# Side chains at the interface of a minibinder and a receiver domain

The target is a response regulator receiver domain-containing protein. Its binding site is mostly the face of one helix, where hydrophobic side chains lie between polar ones, together with a neighbouring helical patch from later in the chain.

Target sequence: MRPKKTILCVESNEQVLSVRTFLLETRGYKVIACETSRQALDVIQQSTPGSIDLLLTDLLLPQMDGNELVRRAKHIQPALPAMIVSGTVSSFDRAIAADAFLPKGASSAAELLERVRVLVARKRGPKKAVAPAPAYDYEPMVADQTTARAS

Starting minibinder, 86 residues: SAREELMRLLAVLKEELARAKRTGKAPEGLSVDMEWSGENGPSAKVIVNHEGKRYVMEFENVDDELHDALVELLPVALELLIMMEQ

Predicted structure:
Amino acid sequence: MRPKKTILCVESNEQVLSVRTFLLETRGYKVIACETSRQALDVIQQSTPGSIDLLLTDLLLPQMDGNELVRRAKHIQPALPAMIVSGTVSSFDRAIAADAFLPKGASSAAELLERVRVLVARKRGPKKAVAPAPAYDYEPMVADQTTARAS
Amino acid sequence: SAREELMRLLAVLKEELARAKRTGKAPEGLSVDMEWSGENGPSAKVIVNHEGKRYVMEFENVDDELHDALVELLPVALELLIMMEQ
């Protein structure tokens, strides 16, 4: 008997959250659905490290956006994989703090599910205390040329 | 059959998405609610309301073909719901 992988899914639109939750459940995942970043952080703070296999969040959330949510979540649990899905920003929207992003539009549910599968299959290593340094204040990401110098 | 109704709904929603993109107008009166029926079982319930009409589909066994159709439907439904949010 294999334990289900658990996805913490964050989306402020209740109907979108319901449909995304259902999509993931059709693939055998357990889903913890949250409508706010605060709910998600509470879940993360109360959870045993390793009990959540993926943080899946929308980028645009009220009060605290998905990049900030991922940054804080990884501060609490550094080994927690995170993916941002953005449906309101064009192809230039990039998740800075997350392990992956999926730009929305006509992208298929198969692509979402494949990215989820890869991320939850990663070895959840020991809870390394190495939190990334805070990467940015809030600013739109503009150019890939600056990443060439950021090392 | 429920499978045939699901495929018809998929076609309807794809056409609605194409209309919405072409016209820039979000669909009216669309809501989508989906849930597993029963605990962790292979059954599902899909309820769609669109333009005053209600579609209710219940699937007692979600086989691979039905699962694939649901997976195809969900991105279309998601995009329409997001357009209505805007």

All structures and outcomes here are predictions, with no affinity measurements behind them.

In the starting design, the binder's first strand lays Val32, Met34 and Trp36 along the target helix, from Gln15 to Thr26. The binder's second helix runs alongside, with His67 near target Thr26 at one end and Glu85 near target Asn13 at the other. Each round makes one substitution in the parent, meaning the best binder so far.

## The middle of the second helix

The first round makes Pro75→Met, and predicted affinity is much higher. Proline touches only Ala109 of the target, whereas methionine reaches Leu23, Ala109 and Ala110, joining the two parts of the site. Further along, binder Glu79 comes against target Ser108, and binder Ile82 and Glu85 against target Val16. The gain plausibly reflects both better hydrophobic filling and the removal of a proline, which cannot donate a helical backbone hydrogen bond. Met75 is carried forward.

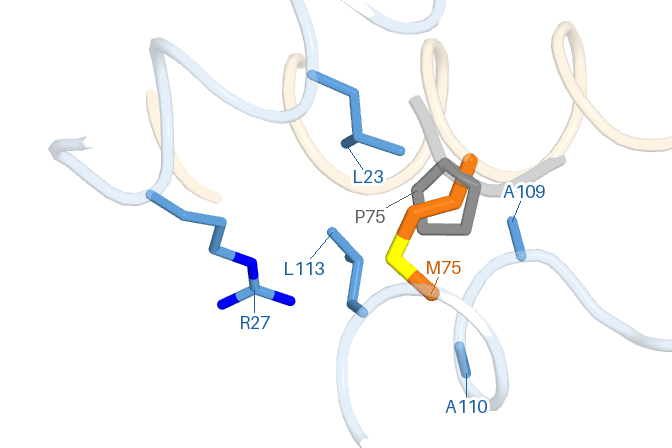
Pro75→Met, with the old side chain in gray, the new one in orange, and target residues including Leu23, Ala109 and Ala110 in blue. Each close-up shows one of several predicted models, with close polar atoms joined by dashes; the description keeps to bonds found in a majority of the models.

Met75→Ile brings a large predicted loss. Isoleucine keeps the contacts with target Leu23, Ala109 and Ala110 and even adds Leu113, so the contacts alone do not explain the result. It branches right beside the backbone, and may fit this helical position less comfortably than flexible methionine. The parent keeps Met75.

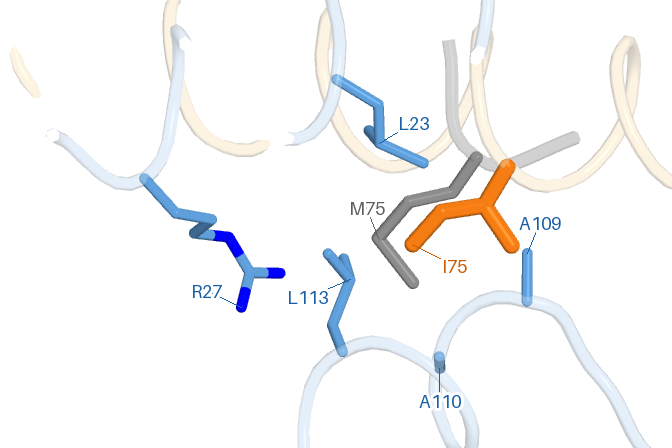
Met75→Ile beside target Leu23, Ala109, Ala110 and Leu113.

With Met75→Leu, predicted binding is much weaker. Leucine still meets target Leu23 and Ala109 but loses Ala110, and a new contact between binder Met34 and target Ser18 does not compensate. Since leucine is hydrophobic and forms helices readily, methionine's advantage probably lies in its longer, unbranched shape.

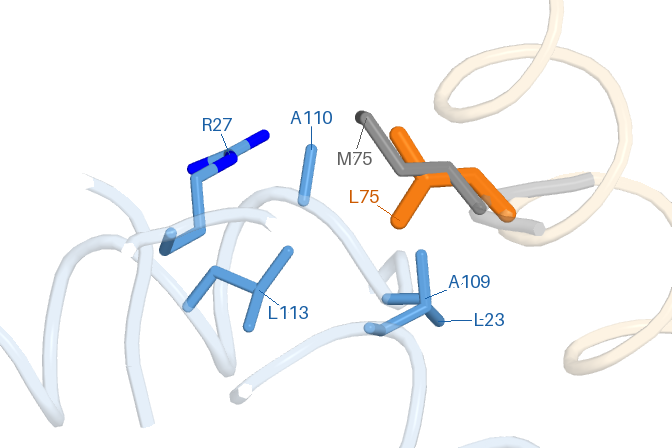
Met75→Leu beside target Leu23, Ala109 and Ala110.

## Hydrophobic side chains on strand and helix

On the first strand, Trp36→Phe ranks worse than the parent. Tryptophan lies against both Phe22 and Thr26 of the target, while the smaller ring reaches only Phe22. Elsewhere, binder Met34 gains target Ser18 and binder Glu79 loses target Ser108. The broad indole seems better suited to spanning adjacent turns of the target helix, and Trp36 stays.

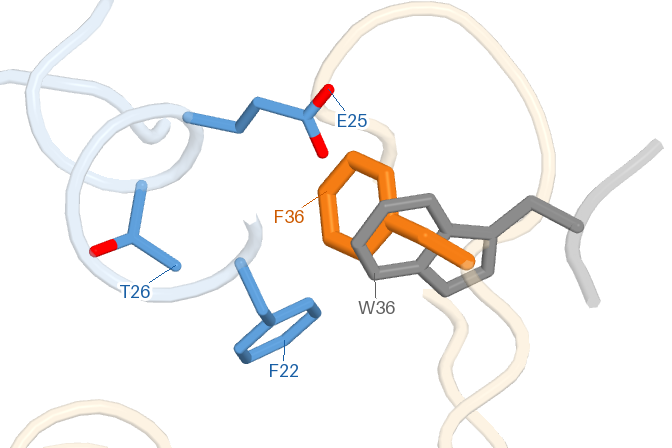
Trp36→Phe with target Phe22, Glu25 and Thr26.

The next round tries Met75→Phe, and the modelled interaction gets much weaker. Of methionine's target partners, the ring retains only Ala109. Binder Glu79 and Glu85 also part from target Ser108 and Val16, respectively. A rigid ring apparently cannot settle where the flexible chain does, so hydrophobic bulk alone is not enough here.

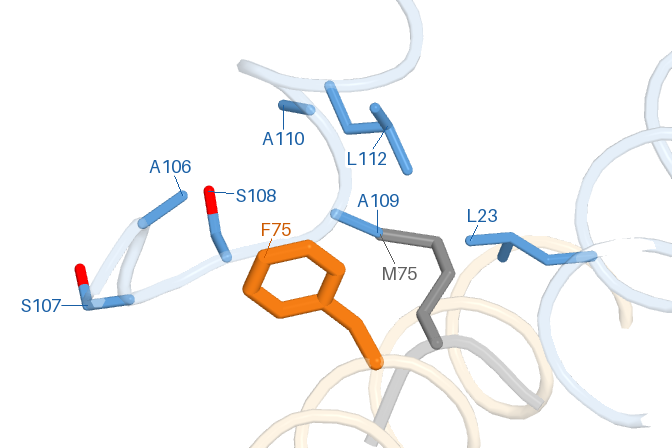
Met75→Phe near target Leu23, Ser108, Ala109 and Ala110.

One helical turn along, Leu78→Ile lowers predicted affinity sharply. Both isomers contact target Val16 and Val19, and isoleucine adds Arg20. However, binder Leu81 loses target Val19 and binder Glu85 loses target Val16. Moving the branch toward the backbone may disturb how this end of the helix sits on the two valines. Leu78 is retained.

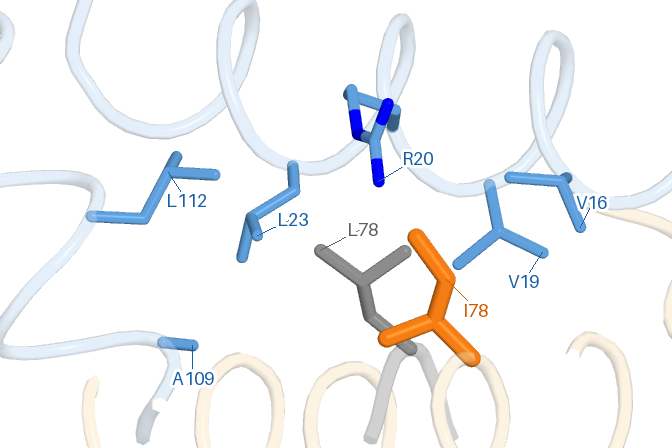
Leu78→Ile facing target Val16, Val19 and Arg20.

Leu81→Tyr gives a predicted loss. Tyrosine touches the same target residues as leucine, Gln15 and Val19, but binder Ile82 and Glu85 both lose contact with target Val16. The larger ring may hold its neighbours away from the surface, and it is not adopted.

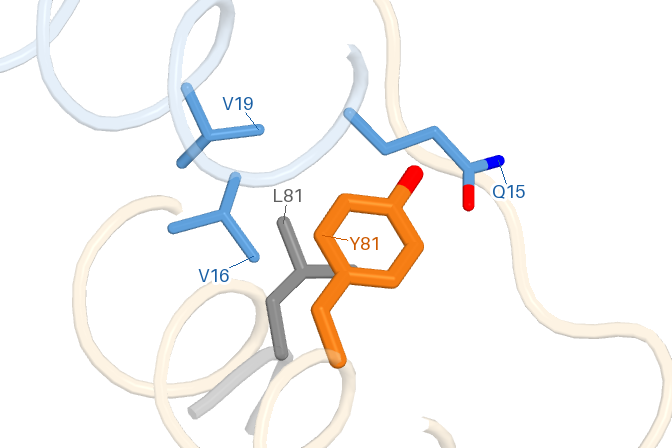
Leu81→Tyr with target Gln15, Val16 and Val19.

## Polar groups around the hydrophobic face

Predicted binding is weaker after Met34→Gln. Glutamine keeps methionine's contact with target Phe22 and adds hydrogen bonds to the side chain and backbone of target Ser18. Meanwhile binder Trp36, Leu81 and Ile82 lose their respective contacts with target Thr26, Val19 and Val16. An amide must shed water to enter an interface, and the new bonds probably fail to repay that cost and the lost packing.

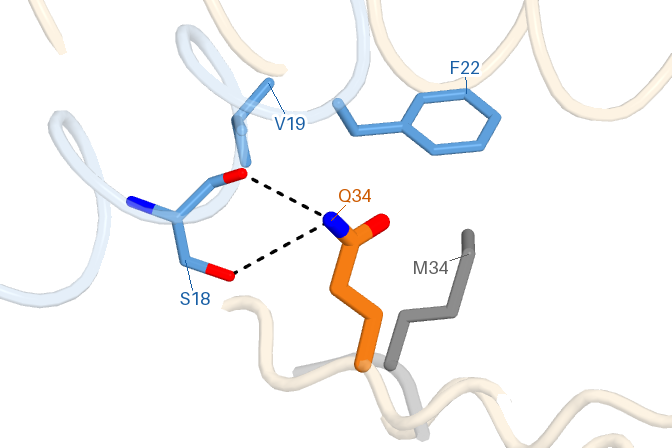
Met34→Gln beside target Ser18, Val19 and Phe22.

At the end of the second helix, Glu85→Trp ranks worse. Glutamate sits close to the like charges of target Glu11 and Asp58, but it also forms a salt bridge with Lys104, hydrogen-bonds to Asn13 and touches Val16. Tryptophan merely rests against Asn13, and binder Ile82 loses target Lys104. The carboxylate's favorable interactions appear to outweigh the repulsion, and Glu85 remains.

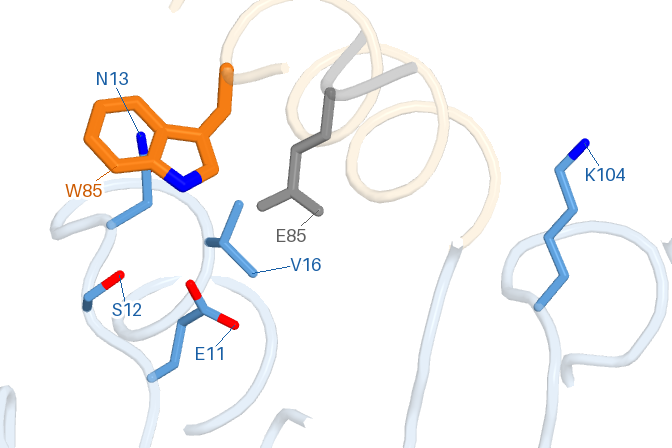
Glu85→Trp among target Glu11, Asn13, Val16 and Lys104.

Asp33→Leu makes the modelled interaction much weaker. Aspartate only grazes target Phe22, and leucine finds no lasting partner. The binder shifts on the target, with its Trp36 leaving target Thr26 and its Leu81 leaving target Val19. Direct contacts at position 33 explain little, though aspartate may help keep the strand in place.

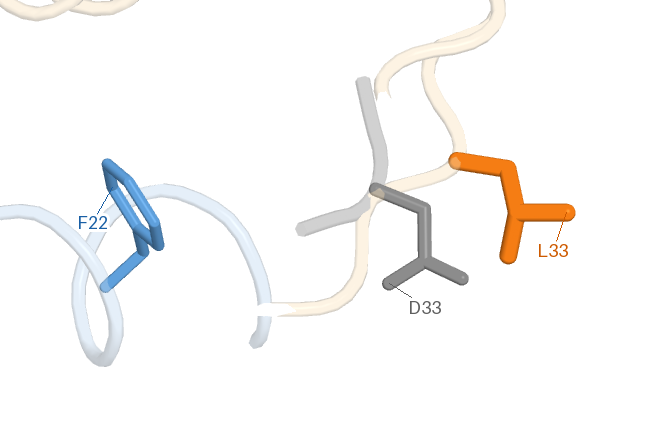
Asp33→Leu near target Phe22.

For His67→Ser, predicted affinity is lower. Histidine leans on target Thr26 in this parent, and the short serine hardly reaches it. Binder Met34 gains target Ser18, while binder Glu85 loses target Val16. Reduced packing at the Thr26 end is a plausible cause, and the parent is unchanged.

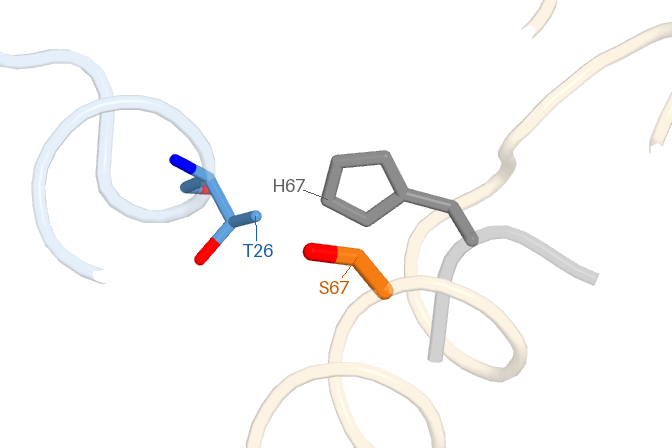
His67→Ser beside target Thr26.

## Where the second helix faces the target helix

Leu74→Gly produces a large predicted gain. Leucine contacts target Val19, Phe22 and Leu23, whereas glycine only brushes Val19 and Leu23. New interactions appear around it: binder Asp33 and the backbone of Met34 hydrogen-bond to target Ser18, and binder Leu70 meets target Phe22. In exchange, binder His67, Glu79 and Leu81 give up their packing against target Thr26, Ser108 and Val19, respectively.

Glycine usually destabilizes a helix, and removing a buried leucine usually costs hydrophobic contact. A reasonable inference is that this leucine acts as a wedge, and that without it the strand settles more snugly against the target. Gly74 joins Met75 in the parent.

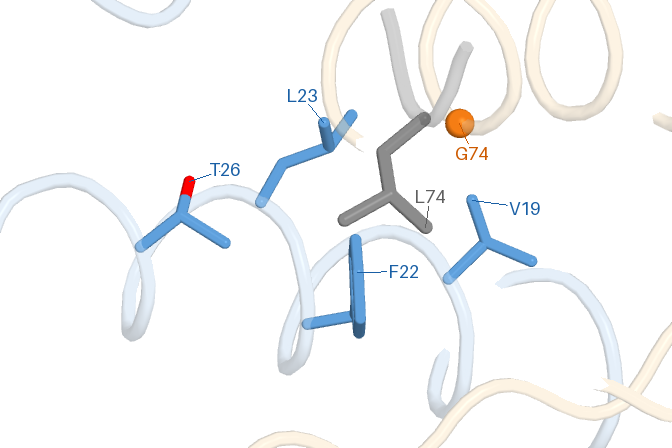
Leu74→Gly opposite target Val19, Phe22, Leu23 and Thr26.

## Along the rim of the interface

Glu35→Arg leaves predicted affinity about the same. Either side chain makes only glancing contact with target Phe22. Side chains alternate direction along a strand, so position 35, between binder Met34 and Trp36, probably points mostly toward solvent, where reversing a charge matters little. The parent keeps Glu35.

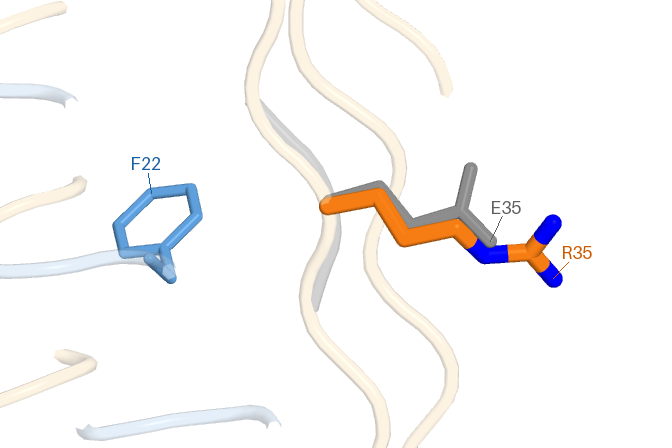
Glu35→Arg near target Phe22.

Leu81→Ile ranks level with the parent. Leucine now touches target Gln15 and Val16, and isoleucine keeps only Gln15. Taken with the tyrosine result on the earlier parent, this suggests that moderate aliphatic size matters more here than exact branching. Leu81 stays.

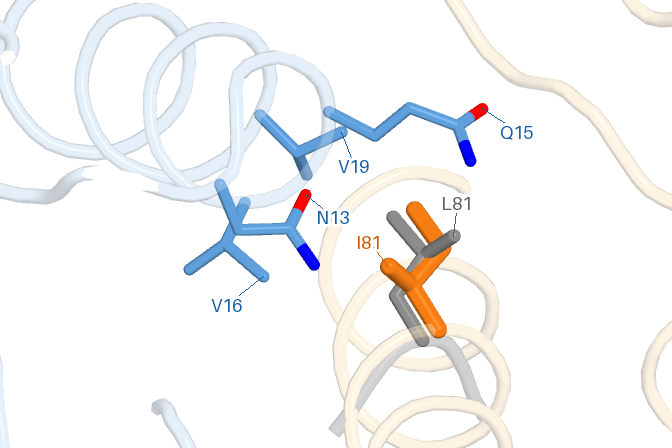
Leu81→Ile with target Asn13, Gln15, Val16 and Val19.

With Ser31→Met, predicted binding is essentially unchanged. Serine scarcely reaches target Gln15, and methionine does no more despite its length. The added hydrophobic surface seems to find nothing to cover, and the substitution is not kept.

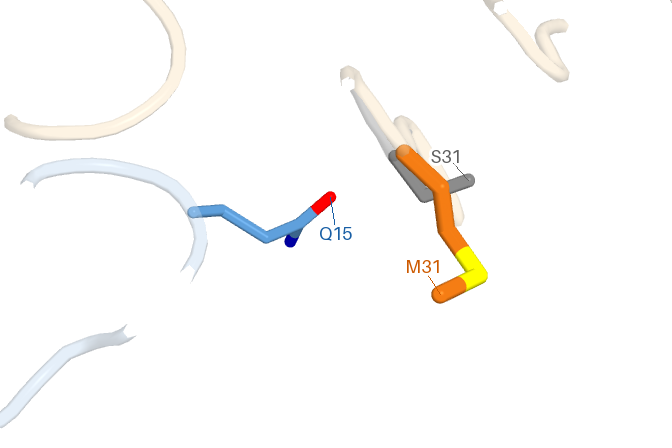
Ser31→Met near target Gln15.

In the loop after the first strand, Gly38→Glu brings neither a predicted gain nor a loss. Glycine has no stable partner, while glutamate forms a salt bridge with target Lys4. Binder Ala44 and His67 also come against target Phe22 and Thr26, respectively. Water competes well with exposed salt bridges, which may be why the extra contacts yield no net benefit. Gly38 is retained.

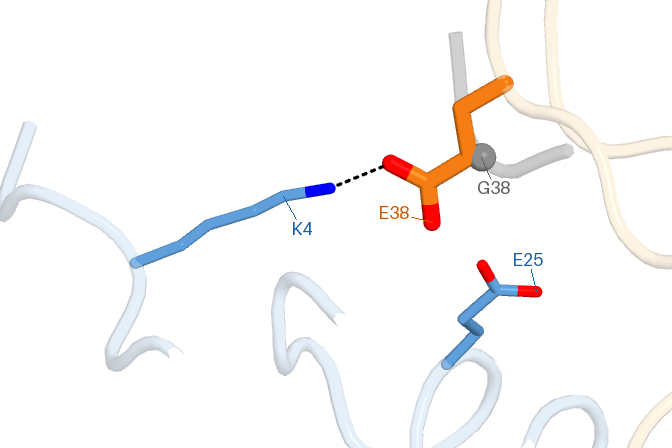
Gly38→Glu with target Lys4 and Glu25.

The modelled interaction holds steady with Ser31→Gln. Like serine and methionine, glutamine only skims target Gln15. The position appears indifferent to these changes in length and polarity, and it remains serine.

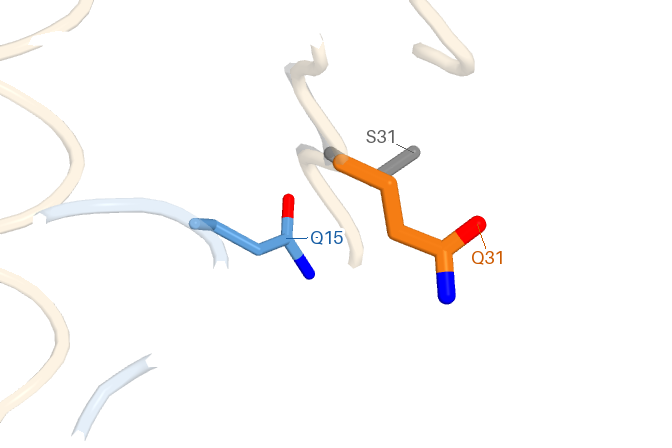
Ser31→Gln near target Gln15.

His67→Arg ranks about the same as the parent. Histidine's hydrogen bond to the backbone of target Thr26 gives way to a faint contact, while binder Val71 gains target Leu23. Unlike the parent in the serine round, this one already lacks histidine's packing against Thr26, so there may be less to lose. His67 stays.

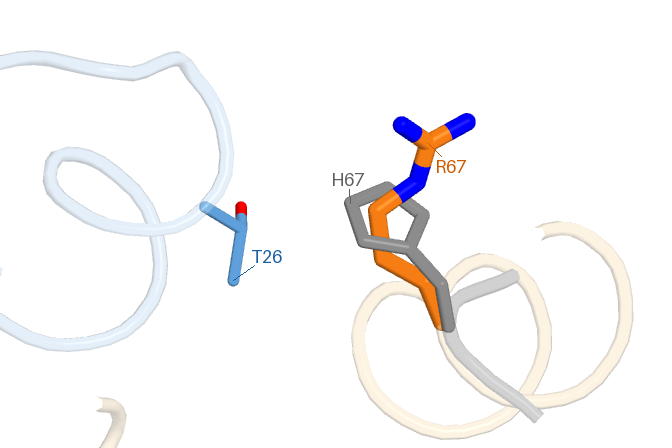
His67→Arg beside target Thr26.

## The interface as a whole

The best design of the series carries Leu74→Gly and Pro75→Met, and its predicted binding is much stronger than that of the start. Its interface is modelled with confidence.

Final sequence: SAREELMRLLAVLKEELARAKRTGKAPEGLSVDMEWSGENGPSAKVIVNHEGKRYVMEFENVDDELHDALVELGMVALELLIMMEQ

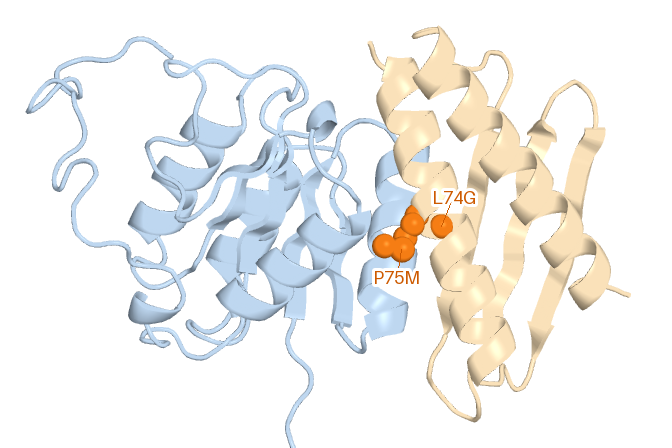
The final complex, with the target in pale blue, the binder in pale orange and the changed positions, 74 and 75, as orange spheres.

On the binder's second helix, the predictions favor flexible methionine at 75, reaching target Leu23, Ala109 and Ala110, next to glycine in place of leucine at 74. They also favor leucine at 78 over target Val16 and Val19, a medium aliphatic side chain at 81, and glutamate at 85 for target Asn13 and Lys104.

On the first strand, they favor hydrophobic Met34 and the broad ring of Trp36 around target Phe22. Asp33 and the Met34 backbone supply hydrogen bonds to target Ser18. Binder positions 31, 35 and 38 tolerate the substitutions tried but gain nothing from them.

The choices predicted to weaken binding, and so the ones to avoid, are proline, branched or aromatic residues at 75, isoleucine at 78, large rings at 81 and 85, leucine at 33, glutamine at 34, a smaller ring at 36 and, at least alongside Leu74, serine at 67.